Substitutions in a minibinder against a Bacteroidota Knr4/Smi1-like domain-containing protein

The starting design was a 63-residue helical minibinder, modelled against a Knr4/Smi1-like domain-containing protein from Bacteroidota. All structures and changes in binding were computed, not measured.

Target: MIIELCVVLTYLGHFKYQLNFDLTPMSSFRPSTKGIEELRNFFFQKKIELHPCNSIDITNIEEKFNIVLPQAYKDFLLTMGRDAGAFMRGSSVFYPDILNLQTWANGLLKENGFTVLPLNSFVFWMHQGYQLAFFSLKEGENPPVYFFSEGRGQRDFVKIENSLSDFFVNQLKISGF

Starting design: MLFFKNKKQYKQHIQKVYNKIVNGETLTKEELIFVEDYVADPYLDDPEFQEYKAFFREYLSKQ

Here is the predicted structure of the unmutated complex.
């Protein structure tokens, strides 16, 4: 009954009723990754609206690439994977843009004399088309983060974070929150 | 969200927006957001990109 009412009101073009539907009790999802949980709590206290991926989105990624994602990344996606307001707004890091990153990253790397990403890599972040970050699907549930930037004379990928959750938490400082 | 394939394409877009401002043209809403994001971008470590950052920061201060 409530869901049917929201659908009808949405067809009548009344955006305020869509907002009321969106304000039904928040999901009880609690990230198991400490750094991601800390981000969620921080943005909740700041009253920043987070737009999570759902389980269908996770399945779409895993099936598209024939992979199993690490828990820290799934926690990020299920917490704020579609949008986080101004947080990381200038980066390509949200669904559905993340479905394109392997193609874009491989294109960039080929232009710079690499053959391909290392085996088992998953690019989760790109910035302005010339910087990328990735993790290995074989380095645990909260894997290290590796980085490449076009024009640095870089011949190997550089580990910039010991864990994926540390990458996202460090983005707070970088974004000026 | 704007997509850039590489550094050259990103630089071309910076130059396009820069030229619009120099020529007194009105920026679109998307171009204004691009300028705001550019000024706030912590990853622009090339000296060339830093010169545009100062220019765009001044432009925003006059809006």
């Amino acid at each position: 009954m409530i869901i049917e009412l929201c659908v009808v009101l949405t067809y009548l073009g009344h955006f305020k009723y869509q907002l009321n539907f969106d304000l039904t009790p928040m999901s009880s999802f609690r990230p198991s990754t400490k750094g991601i949980e800390e981000l969620r709590n921080f943005f909740f206290q700041k009253k920043i609206e987070l737009h999570p991926c759902n389980s269908i989105d996770i399945t779409n990624i895993e099936e598209k690439f024939n992979i199993v994602l690490p828990q820290a990344y799934k926690d990020f996606l299920l917490t704020m994977g579609r949008d986080a307001g101004a947080f990381m707004r200038g980066s390509s890091v949200f669904y559905p843009d993340i479905l394109n990153l392997q193609t874009w990253a491989n294109g960039l790397l080929k232009e710079n004399g690499f053959t391909v990403l290392p085996l088992n890599s998953f690019v989760f972040w790109m910035h302005q088309g010339y910087q990328l970050a990735f993790f290995s699907l074989k380095e645990g549930e909260n894997p290290p983060v590796y980085f490449f930037s076009e024009g640095r004379g870089q011949r190997d990928f550089v580990k910039i974070e010991n864990s994926l959750s540390d990458f996202f938490v460090n983005q707070l400082k970088i974004s000026g929150f | 969200m704007l997509f850039f394939k590489n550094k050259k394409q990103y630089k071309q877009h910076i130059q396009k927006v820069y030229n619009k401002i120099v020529n007194g043209e009105t920026l679109t809403k998307e171009e204004l957001i691009f300028v705001e994001d550019y000024v706030a971008d912590p990853y622009l470590d090339d000296p060339e990109f830093q010169e545009y950052k100062a220019f765009f920061r001044e432009y925003l201060s006059k809006q």

The binder's N-terminal loop lay along target G90, W104, E111 and Q128, while K7 and Y10 of helix 1 and F49 of helix 3 gathered around target Y130. Binder D37 and D45 formed salt bridges with target R89 and R152, respectively. Between them, a loop placed Y43 against target W125, H127 and I174. Each mutant was compared with its parent, the best design up to that point.

(1) F49→W gave a predicted loss, and the parent was kept. F49 had rested against target Y130, whereas the mutant could not be placed reliably. The larger indole may not fit beside that tyrosine.

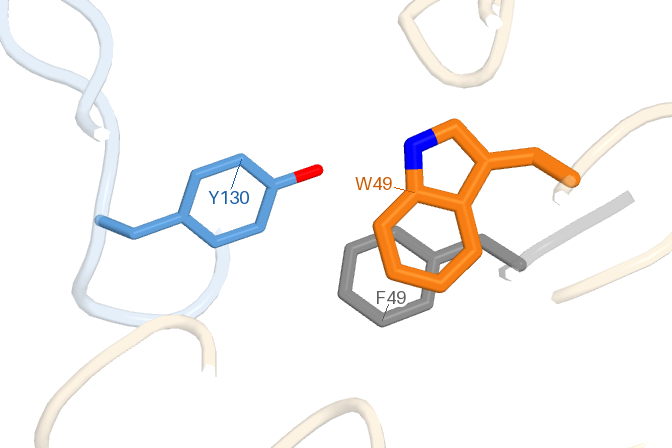
F49→W beside target Y130, with the old side chain gray, the new one orange and target residues blue. These views use one predicted model apiece and draw its polar contacts as dashes; the description keeps to bonds found in a majority of the models.

(2) F3→H + F4→Y + K7→M + Y10→F was computed to be favorable and became the parent. Each position kept its target partners: H3 met W104, Y4 met Q128, M7 met Y130 and E150, and F10 met Q128 and Y130. Binder M1 left target G90. Removing a charge and a hydroxyl near Y130 may have improved nonpolar packing, but the contacts did not single out any substitution.

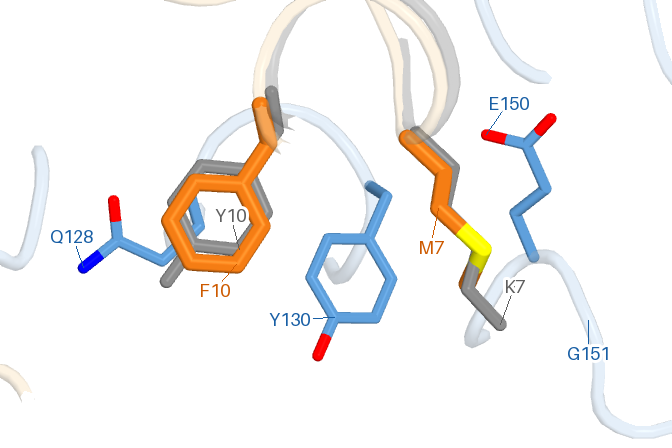
K7→M and Y10→F with target Q128, Y130, E150 and G151.

(3) F10→T + E36→K + D37→W + D41→W produced a large predicted loss and was discarded. No dependable complex emerged. The substitutions removed the helix 1 ring against target Y130, the D37 salt bridge to target R89 and the D41 carboxylate that hydrogen-bonded to target H127. They also put a positive charge near R89, so several causes were plausible.

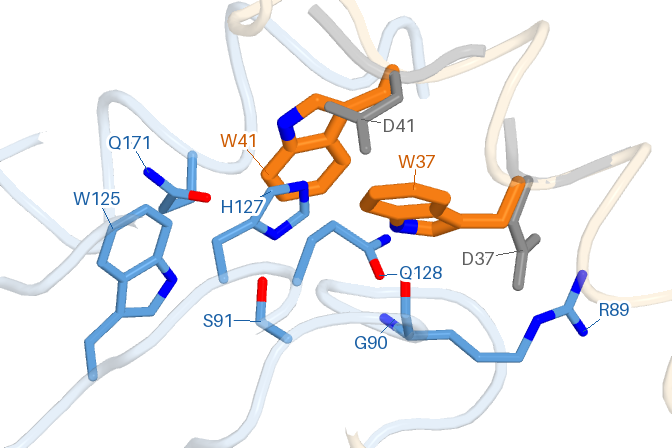
D41→W and D37→W overlaid on the parent's pose, near target R89, H127 and Q128.

(4) H3→F + Y43→D was expected to reduce affinity sharply and was not kept. Its binding mode was uncertain. Because F3 had been accommodated in the starting design, the likelier cause was D43, a short, charged side chain unable to cover target W125, H127 and I174 as tyrosine had.

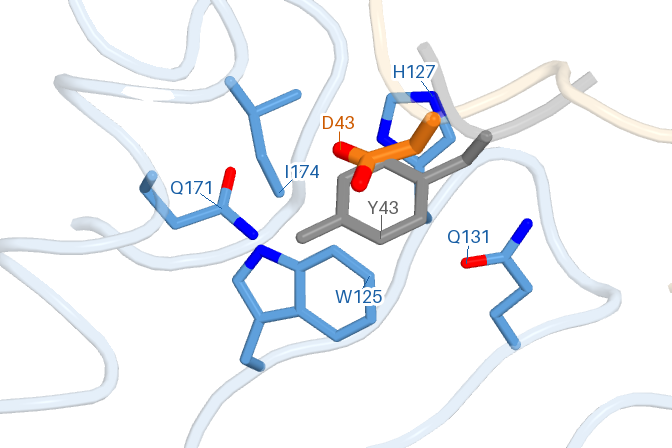
Y43→D among target W125, H127, Q171 and I174.

(5) D45→L + D46→E yielded a predicted gain and was carried forward. L45 gave up the salt bridge to target R152 and lay against that residue instead. Where D46 had made no lasting contact, E46 took over the salt bridge, and both touched and hydrogen-bonded to target Y130. Its extra methylene probably supplied the reach. Binder Y43 lost its packing against target Q171.

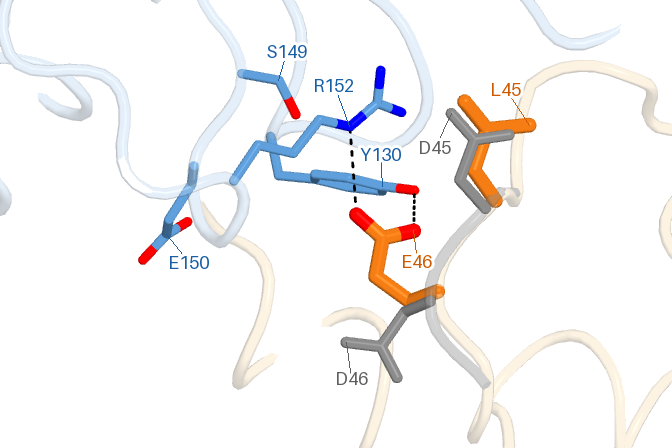
D46→E and D45→L with target Y130, S149, E150 and R152.

(6) H3→R + L45→D was computed to be unfavorable and was set aside. R3 failed to hold target W104, although binder L2 moved onto that residue and target G129, and the M1 backbone bonded to target D97. D45 regained its salt bridge to target R152. With E46 already serving that arginine, a second carboxylate may have added little, though the loss of the H3 ring could equally have been responsible.

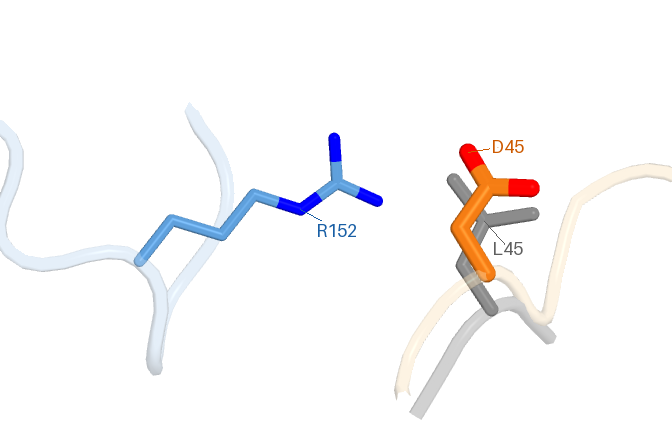
L45→D next to target R152.

(7) Y43→H was expected to enhance affinity and became the new parent. Histidine preserved the packing against target W125 and H127, the hydrogen bond to target Q171, and the backbone bonds to target Q131 and R152. Contact with target I174 disappeared, as did a bond from binder D41 to target Q128. The contacts therefore did not explain the gain; a compact polar ring may simply suit this partly polar site.

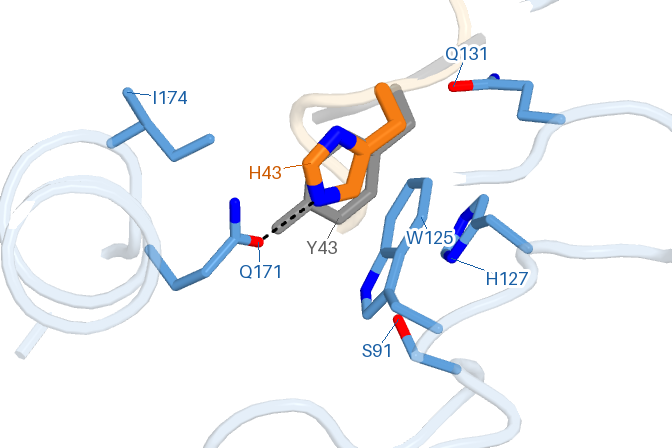
Y43→H among target W125, H127, Q131, Q171 and I174.

(8) P42→F + H43→F brought a large predicted loss, leaving the parent in place. F42 touched target S175 as well as I174, and F43 added packing against target Q171 and I174. However, the hydrogen bond to Q171 and the backbone bond to target R152 were gone. Added nonpolar contact apparently could not offset these losses, or the removal of a proline that may have shaped the loop.

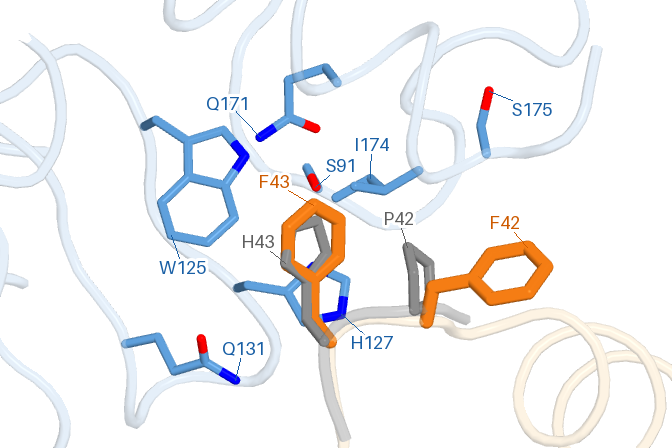
H43→F and P42→F with target W125, H127, Q171, I174 and S175.

(9) N6→R + F10→H was computed to be strongly unfavorable and was dropped. The model gave no trustworthy placement. N6 had hydrogen-bonded to target E111, and arginine, despite its complementary charge, may have been too long there. Histidine also made position 10 more polar against target Q128 and Y130.

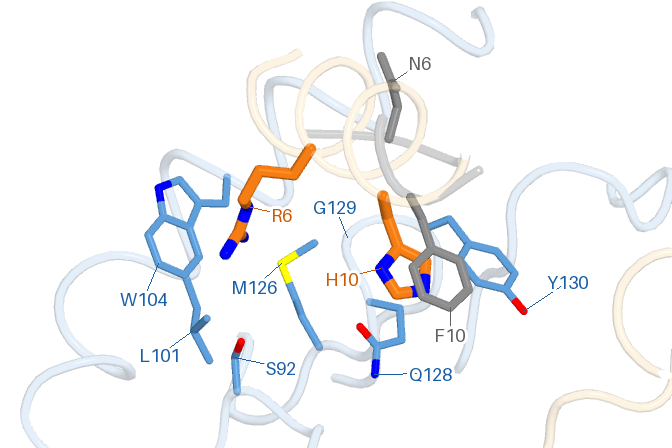
N6→R and F10→H overlaid on the parent's pose, near target W104, Q128, G129 and Y130.

(10) M1→L + K5→Y + D37→E + F49→Y was expected to reduce affinity greatly and was not adopted. The binder shifted. Y5, replacing a peripheral lysine, met target W104 while H3 left it. L1 lost target G90, E37 only grazed target R89, and the bonds from N6 to target E111 and from the M7 backbone to target E150 broke. Y49 stayed against target Y130. New hydrogen bonds, from Y4 to target G129 through their backbones and from E46 to target S149, apparently did not compensate.

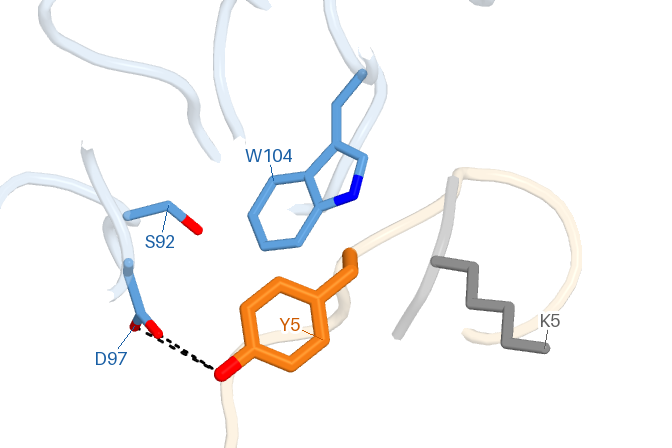
K5→Y near target S92, D97 and W104, with the parent overlaid on the mutant's pose.

(11) For N6→H + L44→M, a large loss was predicted, and the parent stood. H6 lacked the hydrogen bond to target E111, and M44 only brushed target Y130, against which L44 had packed. The N-terminal loop rearranged: H3 moved from target W104 to G90 and S91, Y4 left target Q128, and the L2 backbone bonded there. The M7 backbone bond to target E150 also broke, suggesting that N6 or L44 had helped hold this region in register.

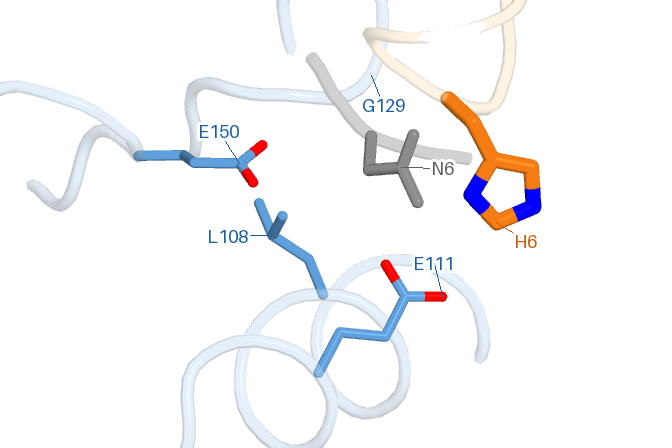
N6→H with target L108, E111, G129 and E150.

(12) F10→K + D41→P was computed to be highly unfavorable and was discarded. No reliable arrangement was found. Lysine put a charge where a ring had met target Q128 and Y130, while proline removed the side chain that bonded to target H127 and could have distorted the loop.

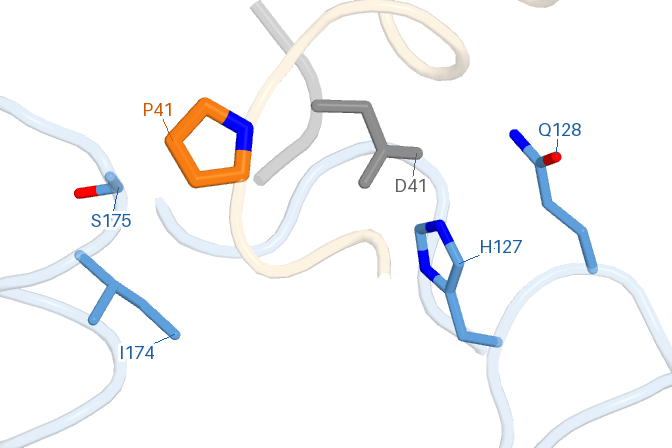
D41→P near target H127, Q128, I174 and S175.

(13) K5→S + F10→V led to a large predicted loss and was not retained. The complex was poorly defined. Since K5 had only skimmed target L108 and G129, valine was the likelier cause, being short for spanning target Q128 and Y130 and ill suited to a helix.

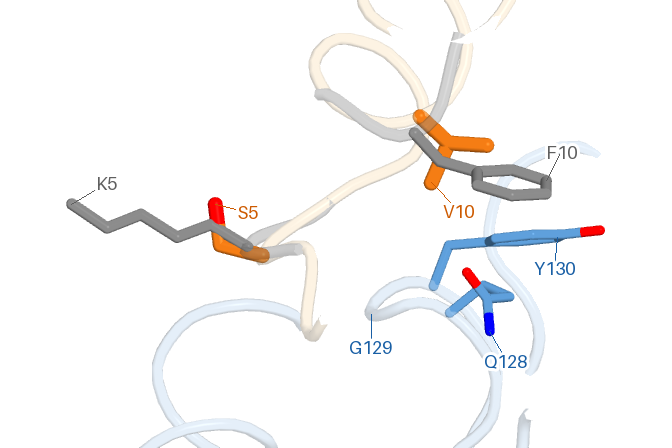
F10→V and K5→S with target Q128, G129 and Y130.

(14) K5→I + N6→L + F10→Y + P42→A was expected to reduce affinity markedly and was set aside. The binder's position was unresolved. Y10 had been accommodated in the starting design, so suspicion fell more on the other substitutions, particularly L6, which could not hydrogen-bond to target E111, and A42, which offered less surface to target I174.

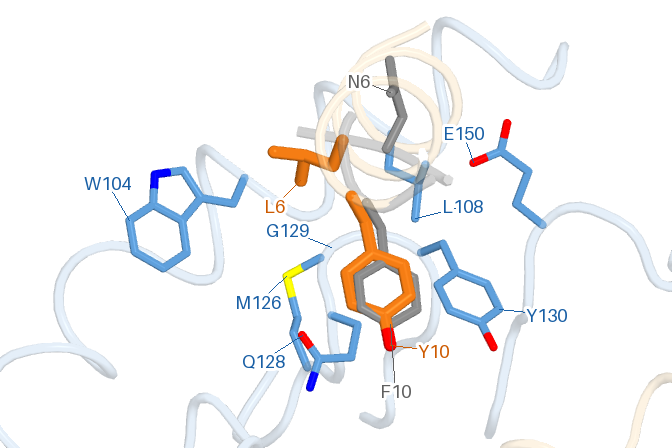
F10→Y and N6→L overlaid on the parent's pose, near target W104, L108, Q128 and Y130.

(15) A large loss was predicted for F10→S + P42→L + E46→D + F49→M, which was dropped. It lacked a credible docked structure. Both rings flanking target Y130 were removed, as was the proline beside target I174. Position 46 also reverted to the shorter acid that had earlier made no steady contact.

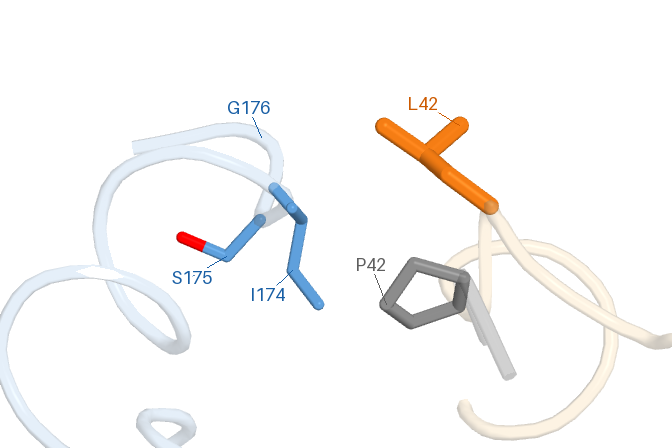
P42→L overlaid on the parent's pose, beside target I174, S175 and G176.

(16) Y4→L + K5→D + D41→E + E46→I was computed to be very unfavorable and was not kept. Its placement was too uncertain to assign contacts. Isoleucine could not reproduce the polar bonds of E46 to target Y130 and R152, although changes to the residues meeting target Q128 and H127 may also have contributed.

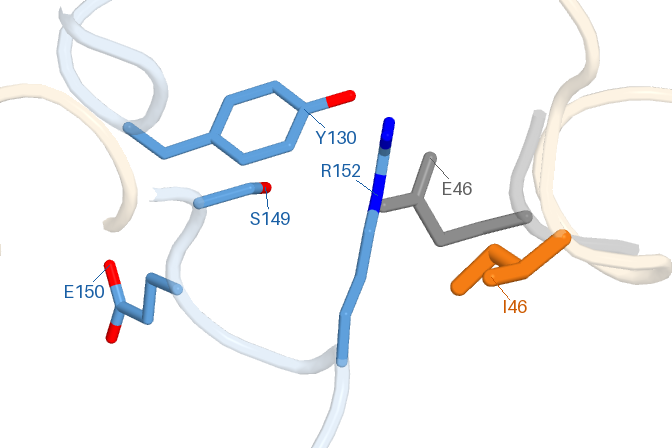
E46→I overlaid on the parent's pose, with target Y130, S149, E150 and R152.

(17) Y4→M + F10→L gave a predicted loss, and the parent was retained. M4 still met target Q128, L10 still met target Q128 and Y130, and binder L44 gained contact with Q128. The contacts left the loss unexplained, though flat rings may fit these surfaces more closely than aliphatic chains.

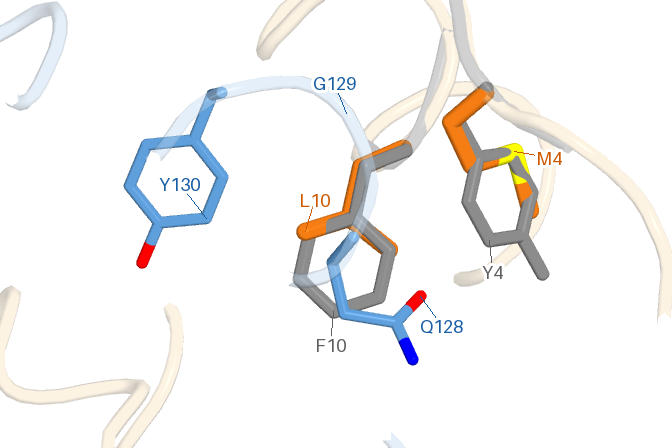
F10→L and Y4→M with target Q128, G129 and Y130.

The best design overall was mutant 7, which carried F3→H + F4→Y + K7→M + Y10→F + Y43→H + D45→L + D46→E. Its interface was modelled with confidence, and it represented a large predicted gain over the starting design.

Final design: MLHYKNMKQFKQHIQKVYNKIVNGETLTKEELIFVEDYVADPHLLEPEFQEYKAFFREYLSKQ

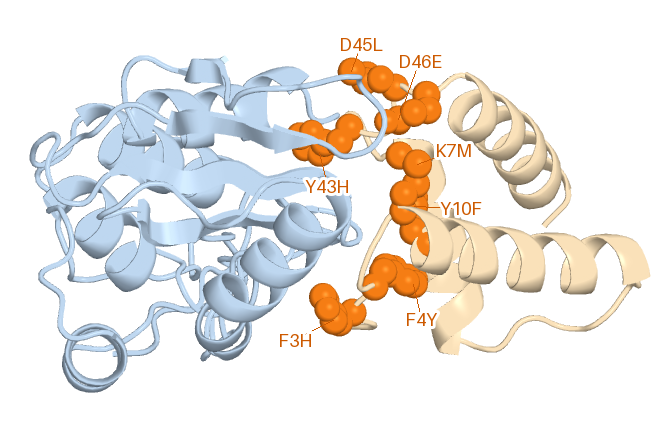
The final complex, with the target pale blue, the binder pale orange and side chains that differ from the start as orange spheres.

The predictions favored a binder that enclosed target Y130 with nonpolar side chains (M7, F10, L44 and F49) and used E46, an acid long enough to link it to target R152, with L45 alongside. At binder position 43, they favored a hydrogen-bonding ring against target W125, H127 and Q171, with histidine preferred to tyrosine. Around this core, the best design held rings at positions 3 and 4 against target W104 and Q128, proline at 42 against target I174, and short polar side chains at 6, 37 and 41 for target E111, R89 and H127, respectively.

The predictions argued against tryptophan at position 49, small or polar replacements for F10, aspartate or phenylalanine at 43, and removal of the polar bonds made by N6, D37, D41 and E46. Only F49→W and Y43→H were tested alone, so the remaining preferences were inferred from combined substitutions.